User: What is the target, and where is the site?

Expert: It is an IrrE N-terminal-like domain-containing protein from a Caulobacteraceae bacterium. The antibody Fv sits against a surface made mostly of loops, flanked by strands and helices. Nothing here has been made or assayed: structures and outcomes alike are computed.

User: These are the starting sequences, numbered sequentially along each chain.

Target: MDKIRIGYISFAILPFPNGFASNLDGKTDFTRQIIHIDEILSPEAKACTLLHEILHAVWALHALSDDDKEERIVTALGNGLAQVFRDNPKLLSFIKSSLN

Starting Fv: VH: EVQLVESGPALVKPTQTLTLTCSFSGFSLSKSYIIDSWIRQPPGKALEWLALIVVLYGKDYITYSSSLKTRLTISKDTSKSQVVLTMTNMDPVDTATYYCARTTIYGTESARGFDLWGRGTLVTVSS VL: QPVLTQPPSASGTPGQRVTISCSGSSSDFGRVAVSWYQQVPGTAPKLLIYGDNKRPSGVPDRFSGSKSATSASLAISGLQSEDEADYYCAARFRDEGPPYVFGGGTKLTVL

In silico complex, binder last:
Amino acid sequence: MDKIRIGYISFAILPFPNGFASNLDGKTDFTRQIIHIDEILSPEAKACTLLHEILHAVWALHALSDDDKEERIVTALGNGLAQVFRDNPKLLSFIKSSLN
Amino acid sequence: EVQLVESGPALVKPTQTLTLTCSFSGFSLSKSYIIDSWIRQPPGKALEWLALIVVLYGKDYITYSSSLKTRLTISKDTSKSQVVLTMTNMDPVDTATYYCARTTIYGTESARGFDLWGRGTLVTVSS
Amino acid sequence: QPVLTQPPSASGTPGQRVTISCSGSSSDFGRVAVSWYQQVPGTAPKLLIYGDNKRPSGVPDRFSGSKSATSASLAISGLQSEDEADYYCAARFRDEGPPYVFGGGTKLTVL
């Protein structure tokens, strides 16, 4: 998957260049319409990071305020949802088929 | 299909500067991101990664092996489809087969490690 | 600098299952992707496994990878004489100048 559509925006998914954000697993760049995911991450860590960045995009597109709570809330929701999906392996298939 | 070919001198004298060129031929798939690396292997010994280069947003992003970084320079010339490694102050312990290798990244897919290798070129450092 | 440690040698007989371990010194080992390479003497390395457990096209399914927080394993089932080679694990870590690191290699002998 090299692109992801969130609302009306299509984000390209790219790795982090070295020295760009060496201490971050991921970042959503609205100006360039890019979600960066660190290429060194394991598949599980990469999936969790993508979910986290999707939540940042959803936050912004639904006009939530960009305050100092965003990262904490997105982290909690991202980690919580990842655990829900891990614990319920049929959930995403059900949601996908029902959202026709 | 992409192919990698290393070129450079087979023999270098101690203290001299080694210049190796990796030439790329063929076409890569569109919308992939490319990391080009140099890796060496002394005879009978383990693989050792040396350097990498990525060109993204019109900028070069470069990482060197920490133990060798003062001796290494990597560059990429996209117009010539070449990656060049320069290593200064060569010593007999630097005798090795030098490989160029490529990592291809497609969106959210796992990085494929070194999914493409050149045949390697033996560089002997001797007086 | 992070280190990846492999046993220097391994052996098996045709048809057996052999595993080769790779352990990481970095606390980030569980979070980074591991790749595995086969090197037949006199040739360039070949990618066997990437992303901890994925096979590129053309690699037989008797090669498999697994990963935990502190170690990775390459498993070779149905061992064949052509599997006699050196095997390397590799990963890239987030340490300063995020380096690529190879393990020391494991020489697999098919008896």

What does heavy I35Y + light G30S+A33L do? Heavy I35 grazes target E39, light G30 grazes target S42, and light A33 pairs backbones with target I40.

Expert: Predicted binding is greatly reduced, with no reliable placement on the target. All three residues grow, so crowding is plausible. The starting design remains the template, the best so far.

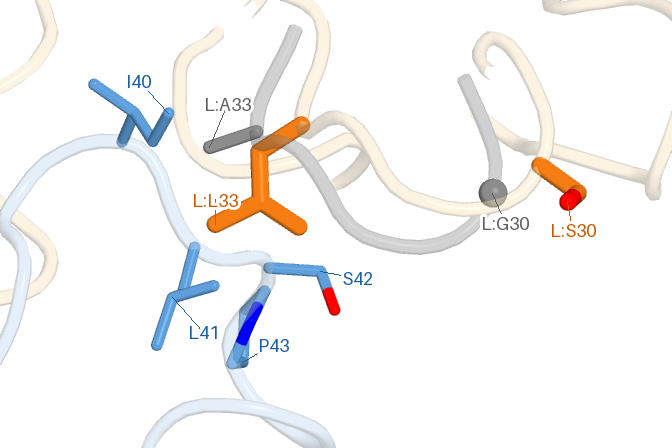
Light A33L+G30S overlaid on the earlier pose near target I40 and S42, with old side chains gray, new ones orange and target residues blue. Throughout, dashed lines are the polar contacts of just the one model drawn; the text counts only contacts that most of the models share.

User: And heavy T108V? In CDR-H3, this threonine touches target M1 and I13 and hydrogen-bonds to M1's backbone.

Expert: It is predicted to bind more tightly and becomes the template. Valine gives up the side-chain hydrogen bond but keeps the backbone pairing and both contacts. A methyl probably suits these greasy neighbors better than a hydroxyl.

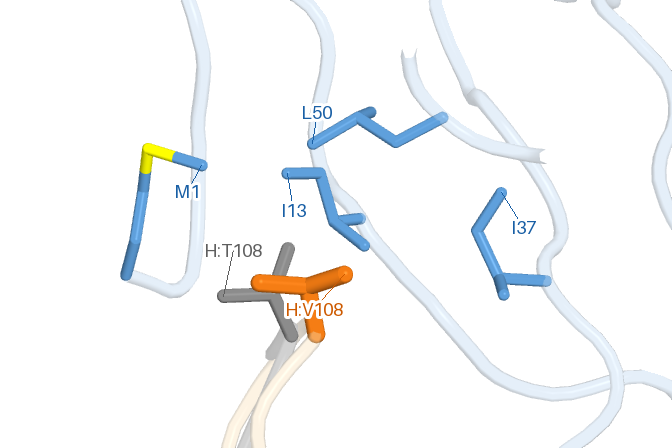
Heavy T108V with target M1, I13 and I37.

User: What about heavy V108I + light V32S+R92M? Heavy V108 holds target M1 and I13. Both light residues touch target I40, and light R92 also bonds to target N18 and E39.

Expert: This is a much poorer predicted binder, without a dependable pose. Serine offers I40 less hydrophobic cover and methionine removes a charge, but their effects cannot be separated.

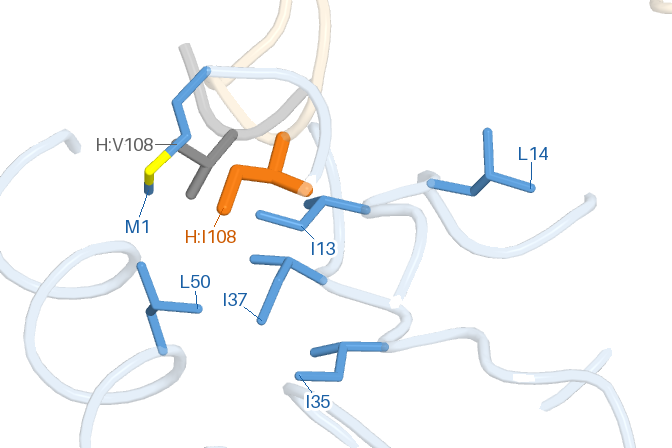
Heavy V108I overlaid on the earlier pose near target M1 and I13.

User: Heavy R112 has no consistent target contact. How does R112S fare?

Expert: Predicted binding is essentially unchanged, so the template stays. Serine just reaches target E39, and the arginine appears dispensable.

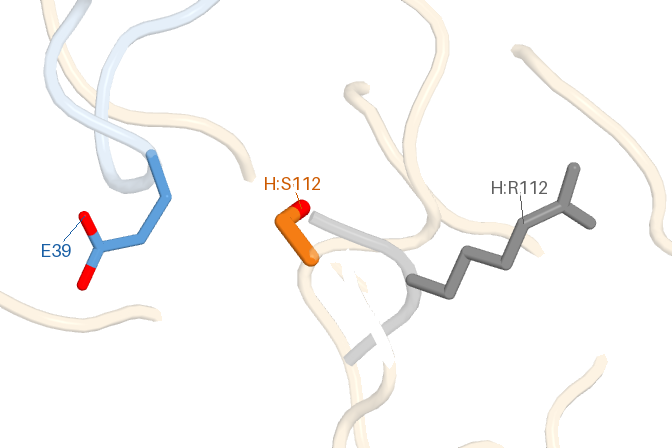
Heavy R112S near target E39, with the old binder overlaid on the new pose.

User: Next is heavy Y106M+E109Y + light A33G. Heavy Y106 brushes target M1, heavy E109's backbone bonds to target K46, and light A33 pairs with target I40.

Expert: The variant is far inferior by the score. Tyrosine rests against K46, methionine makes no lasting contact and glycine keeps the I40 pairing. The pose shifts and heavy V108 loses its backbone bond to M1, which may contribute.

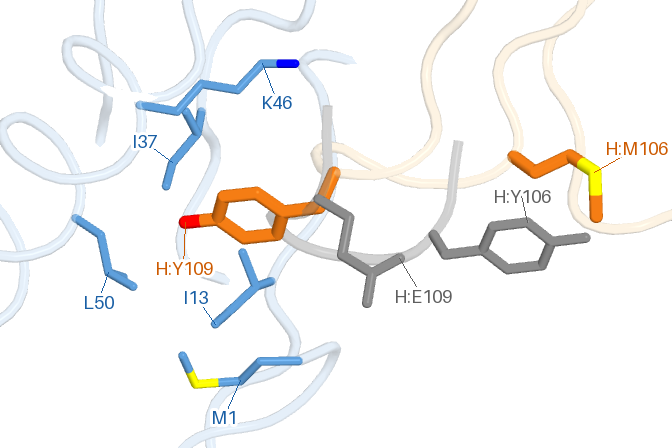
Heavy E109Y+Y106M with target M1 and K46.

User: And heavy S110M, where serine skims target P43 and K46?

Expert: It is predicted to bind more weakly. Methionine finds no stable contact, so its extra bulk apparently buys nothing.

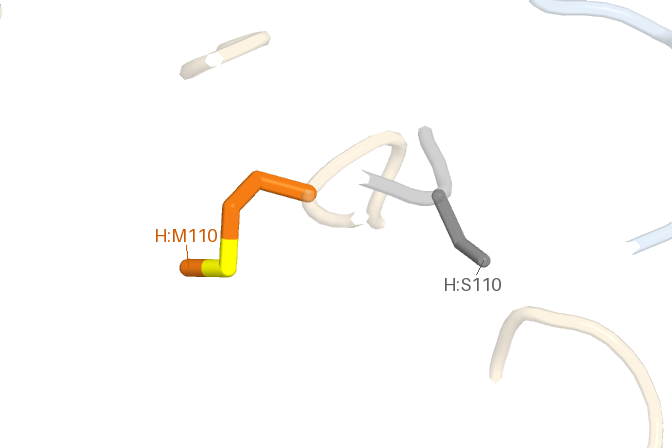
Heavy S110M, with the old binder overlaid on the new pose and no target residue close enough to draw.

User: What of heavy L56K+Y106T+G107L? Heavy L56 lies against target P17, heavy Y106 brushes target M1, and heavy G107 grazes target M1, D2 and I13.

Expert: Predicted binding is sharply reduced, and the pose is uncertain. Putting a charge against proline or stiffening the loop by removing glycine could each hurt.

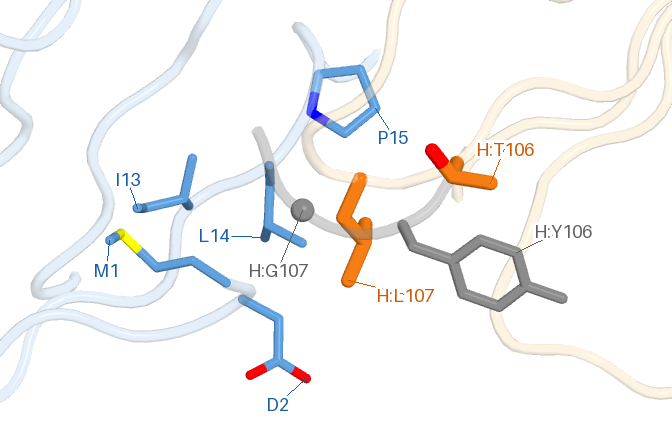
Heavy G107L+Y106T with target M1, D2 and I13.

User: Consider heavy Y33L+Y106F + light V32L. Heavy Y33 touches target P15 and bonds to target F16's backbone, heavy Y106 brushes target M1, and light V32 touches target I40.

Expert: That gives a poorer predicted binder. The leucines retain P15 and I40, but the F16 bond goes and phenylalanine has no firm contact. Losing an aromatic ring beside proline is one possible cause.

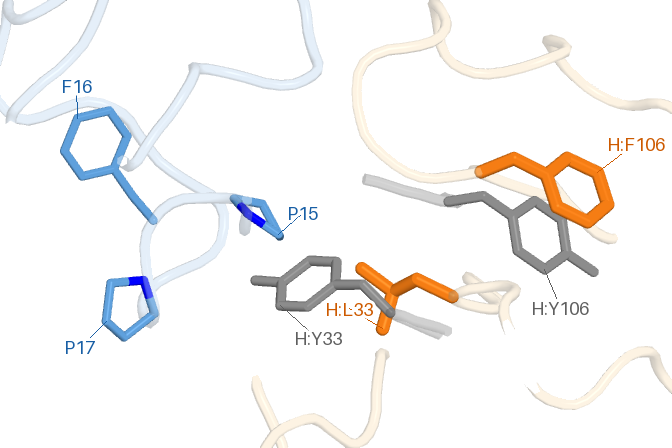
Heavy Y33L+Y106F with target P15, F16 and P17.

User: How about light G30R+A33F+R94Y? Light G30 grazes target S42, light A33 pairs with target I40, and light R94 forms salt bridges with target D25 and D38.

Expert: It is predicted to bind far more weakly, with no trustworthy pose. Tyrosine cannot replace those salt bridges, and two bulky residues may also crowd CDR-L1.

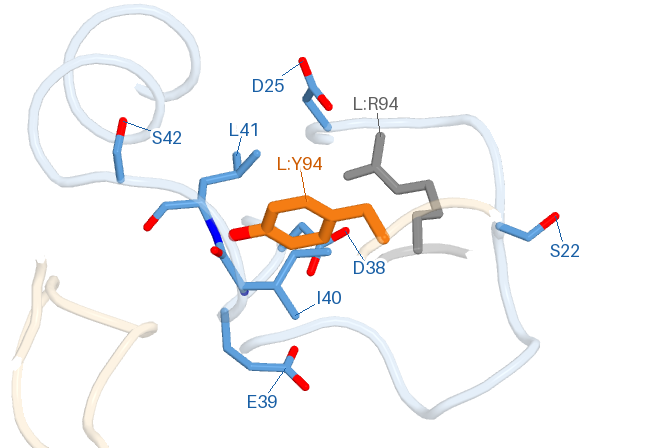
Light R94Y overlaid on the earlier pose near target D25 and D38.

User: And heavy L56Y+Y57E+R112S? In CDR-H2, heavy L56 meets target P17 and heavy Y57 skims target L14 and I34. Heavy R112 has no regular partner.

Expert: Predicted binding is improved, making this the template. Tyrosine keeps the P17 contact, glutamate forms a salt bridge with target R32, and serine stays unengaged. Since R112S alone is neutral, the gain probably comes from the CDR-H2 pair.

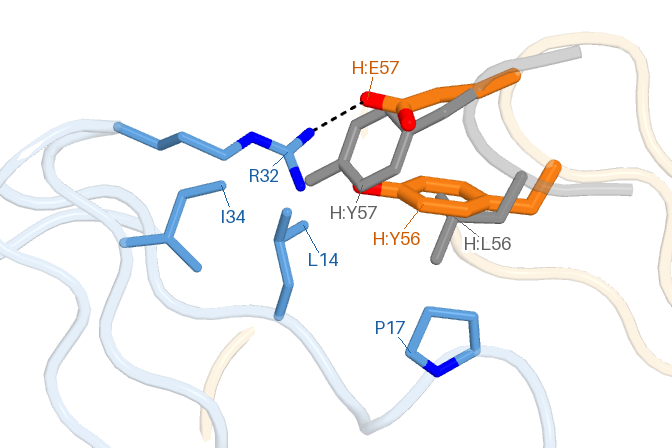
Heavy L56Y+Y57E with target L14, P17 and R32.

User: What follows from heavy G107L+V108A + light G51N? Heavy G107 grazes target M1, D2 and I13, heavy V108 holds target M1 and I13, and light G51 skims target P43.

Expert: It is inferior by the score. Leucine reaches D2 and asparagine brushes target P43 and K46, while alanine keeps I13 but loses M1. Alanine may be too small for this hydrophobic patch, though the other substitutions could matter.

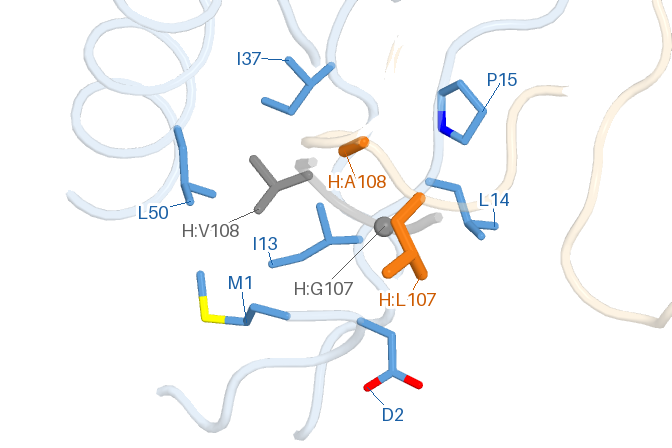
Heavy V108A+G107L with target M1, D2 and I13.

User: Light R92 forms a salt bridge with target E39 and touches target I40. What does R92V do?

Expert: Predicted binding is about the same, and the template stands. Valine keeps I40 and meets target F20, as do heavy L52 and light Y100. Hydrophobic contact seems to offset the lost salt bridge.

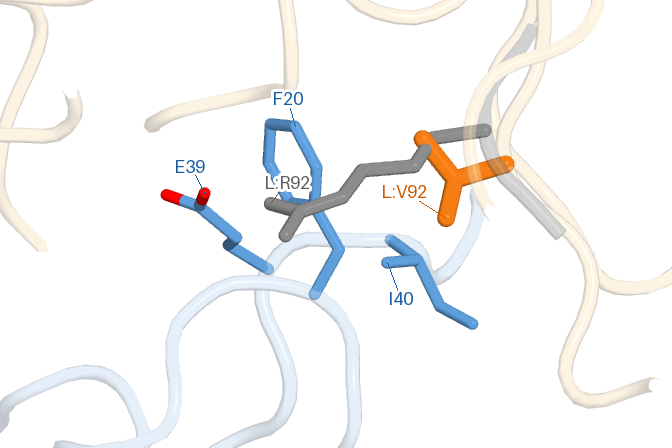
Light R92V with target F20, E39 and I40.

User: And heavy Y33F+I105V+A111L? Heavy Y33 covers target P15 and P17 and bonds to target F16. Heavy I105 touches target E39, and heavy A111 skims target E39 and K46.

Expert: The score hardly moves, so nothing carries forward. Phenylalanine keeps both prolines, valine touches P15 and E39, and leucine has no lasting partner. The ring at heavy 33 may matter more than its hydroxyl.

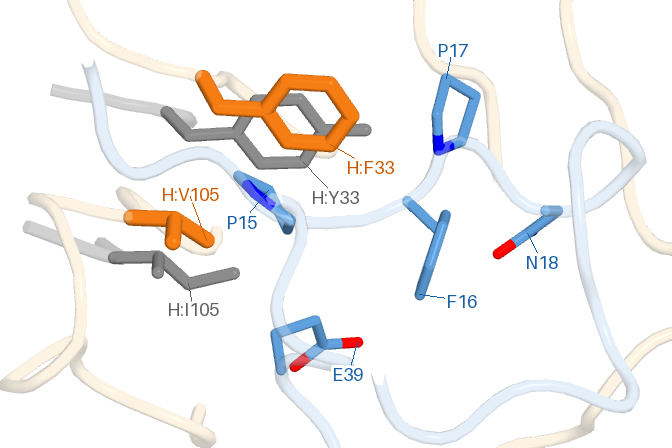
Heavy Y33F+I105V with target P15, P17 and E39.

User: Heavy Y61 rests against target P17 and N18. What about Y61D?

Expert: Predicted binding is effectively unchanged, leaving the template in place. Aspartate retains both contacts and bonds to N18's backbone, perhaps compensating for the missing ring.

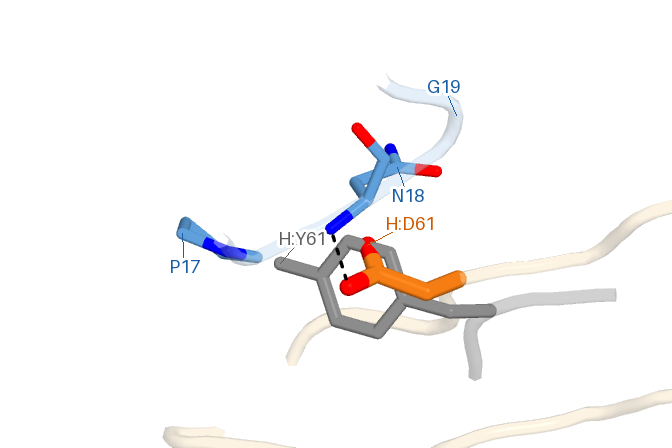
Heavy Y61D with target P17 and N18.

User: How does heavy Y106D+A111G + light K54S compare? Heavy Y106 brushes target M1, heavy A111 target E39 and K46, and light K54 target P43.

Expert: It is a better predicted binder and becomes the template. None of the new residues holds a contact, so the cause is unclear. Heavy E109 now engages M1 and heavy I105 touches target P15, suggesting that CDR-H3 settles differently.

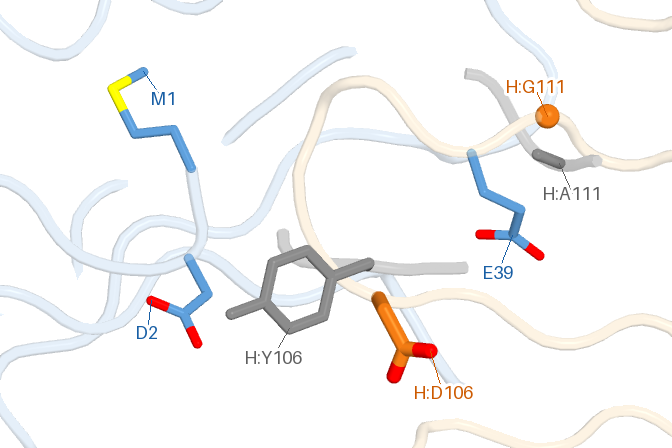
Heavy Y106D+A111G with target M1, D2 and E39.

User: And heavy S110T + light G30N+A33L? Heavy S110's backbone bonds to target K46, light G30 grazes target S42, and light A33 pairs with target I40.

Expert: Predicted binding is heavily reduced, with no credible pose. Every variant enlarging light 30 and 33 behaves this way, hinting at limited room, though neither changes alone.

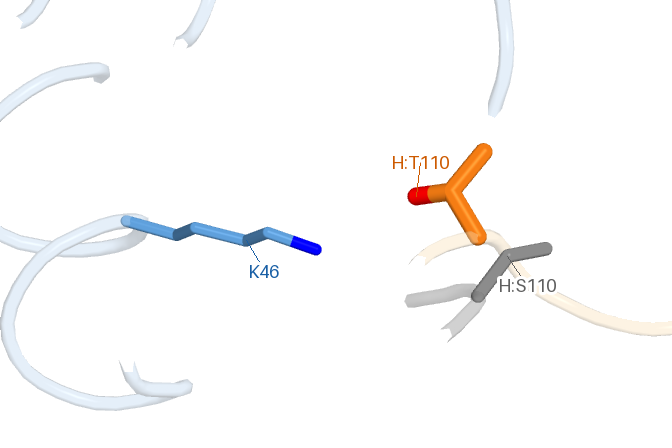
Heavy S110T overlaid on the earlier pose near target K46.

User: What about heavy V108M+E109M + light G51Q? Both heavy residues bond to target M1, heavy V108 also holds target K46, and light G51 skims target P43.

Expert: It is level by the score and is not kept. Heavy M108 touches target I13 and L50 and still bonds to K46, which heavy M109 only brushes. Glutamine hydrogen-bonds to target L41 and K46, possibly balancing the lost M1 contacts.

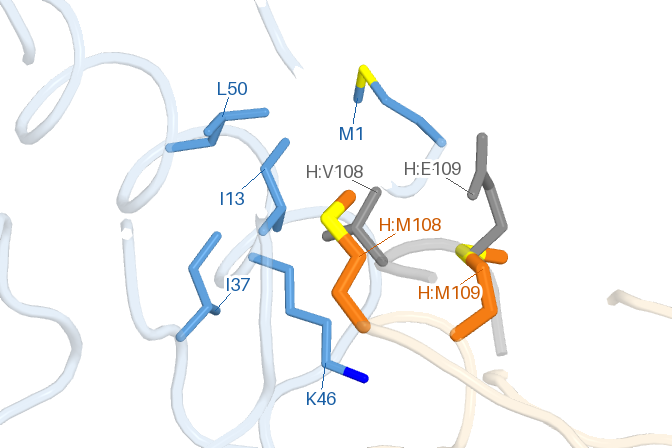
Heavy V108M+E109M with target M1, I13, K46 and L50.

User: Heavy Y56 lies against target L14 and P17. What does Y56R do?

Expert: It is predicted to bind more weakly. Arginine gains a salt bridge with target E39 and a bond to target F16's backbone, but leaves L14 and P17, while heavy V108 loses some contacts. Covering that nonpolar patch appears more valuable.

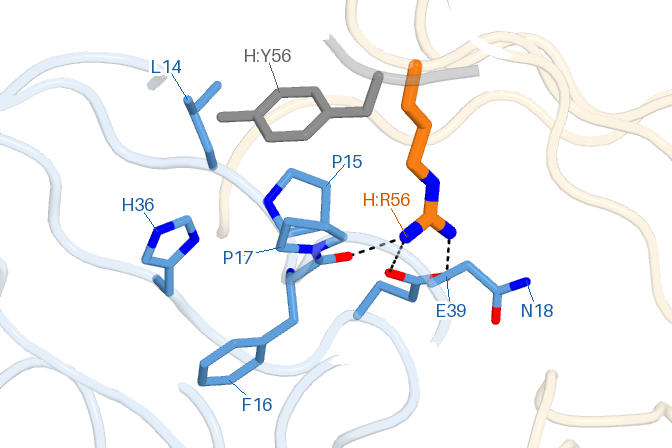
Heavy Y56R with target L14, F16, P17 and E39.

User: Which design is best overall?

Expert: The one carrying heavy L56Y+Y57E+Y106D+T108V+A111G+R112S + light K54S. It is a far better predicted binder than the start, with moderate confidence in its interface.

Final Fv: VH: EVQLVESGPALVKPTQTLTLTCSFSGFSLSKSYIIDSWIRQPPGKALEWLALIVVYEGKDYITYSSSLKTRLTISKDTSKSQVVLTMTNMDPVDTATYYCARTTIDGVESGSGFDLWGRGTLVTVSS VL: QPVLTQPPSASGTPGQRVTISCSGSSSDFGRVAVSWYQQVPGTAPKLLIYGDNSRPSGVPDRFSGSKSATSASLAISGLQSEDEADYYCAARFRDEGPPYVFGGGTKLTVL

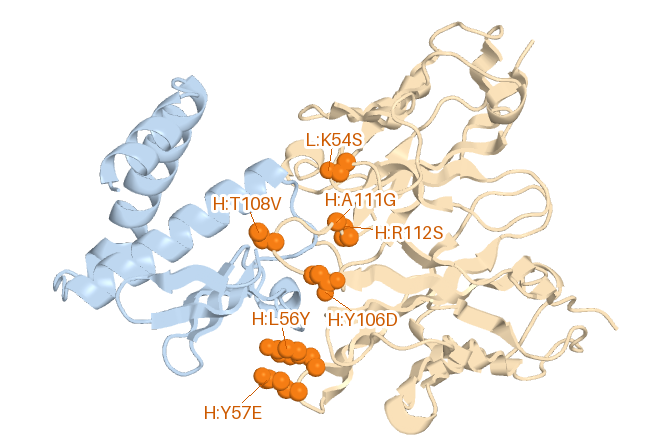
The final complex, with the target pale blue, the binder pale orange and substituted side chains as orange spheres.

User: What does this target want from a binder?

Expert: The predictions favor aromatic rings at heavy 33 and 56 over target L14, P15 and P17, glutamate at heavy 57 facing target R32, and a hydrophobic residue such as valine at heavy 108 beside target M1. Light R31 and A33 pair backbones with target S42 and I40, light V32 covers I40, and light R94 answers target D25 and D38. Heavy 61, heavy 112 and light 92 tolerate quite different chemistry.

They disfavor positive charge at heavy 56 and methionine at heavy 110. Enlarging light 30, light 33 or heavy 107, or removing light R94's charge, also looks risky, although that evidence comes only from combined substitutions.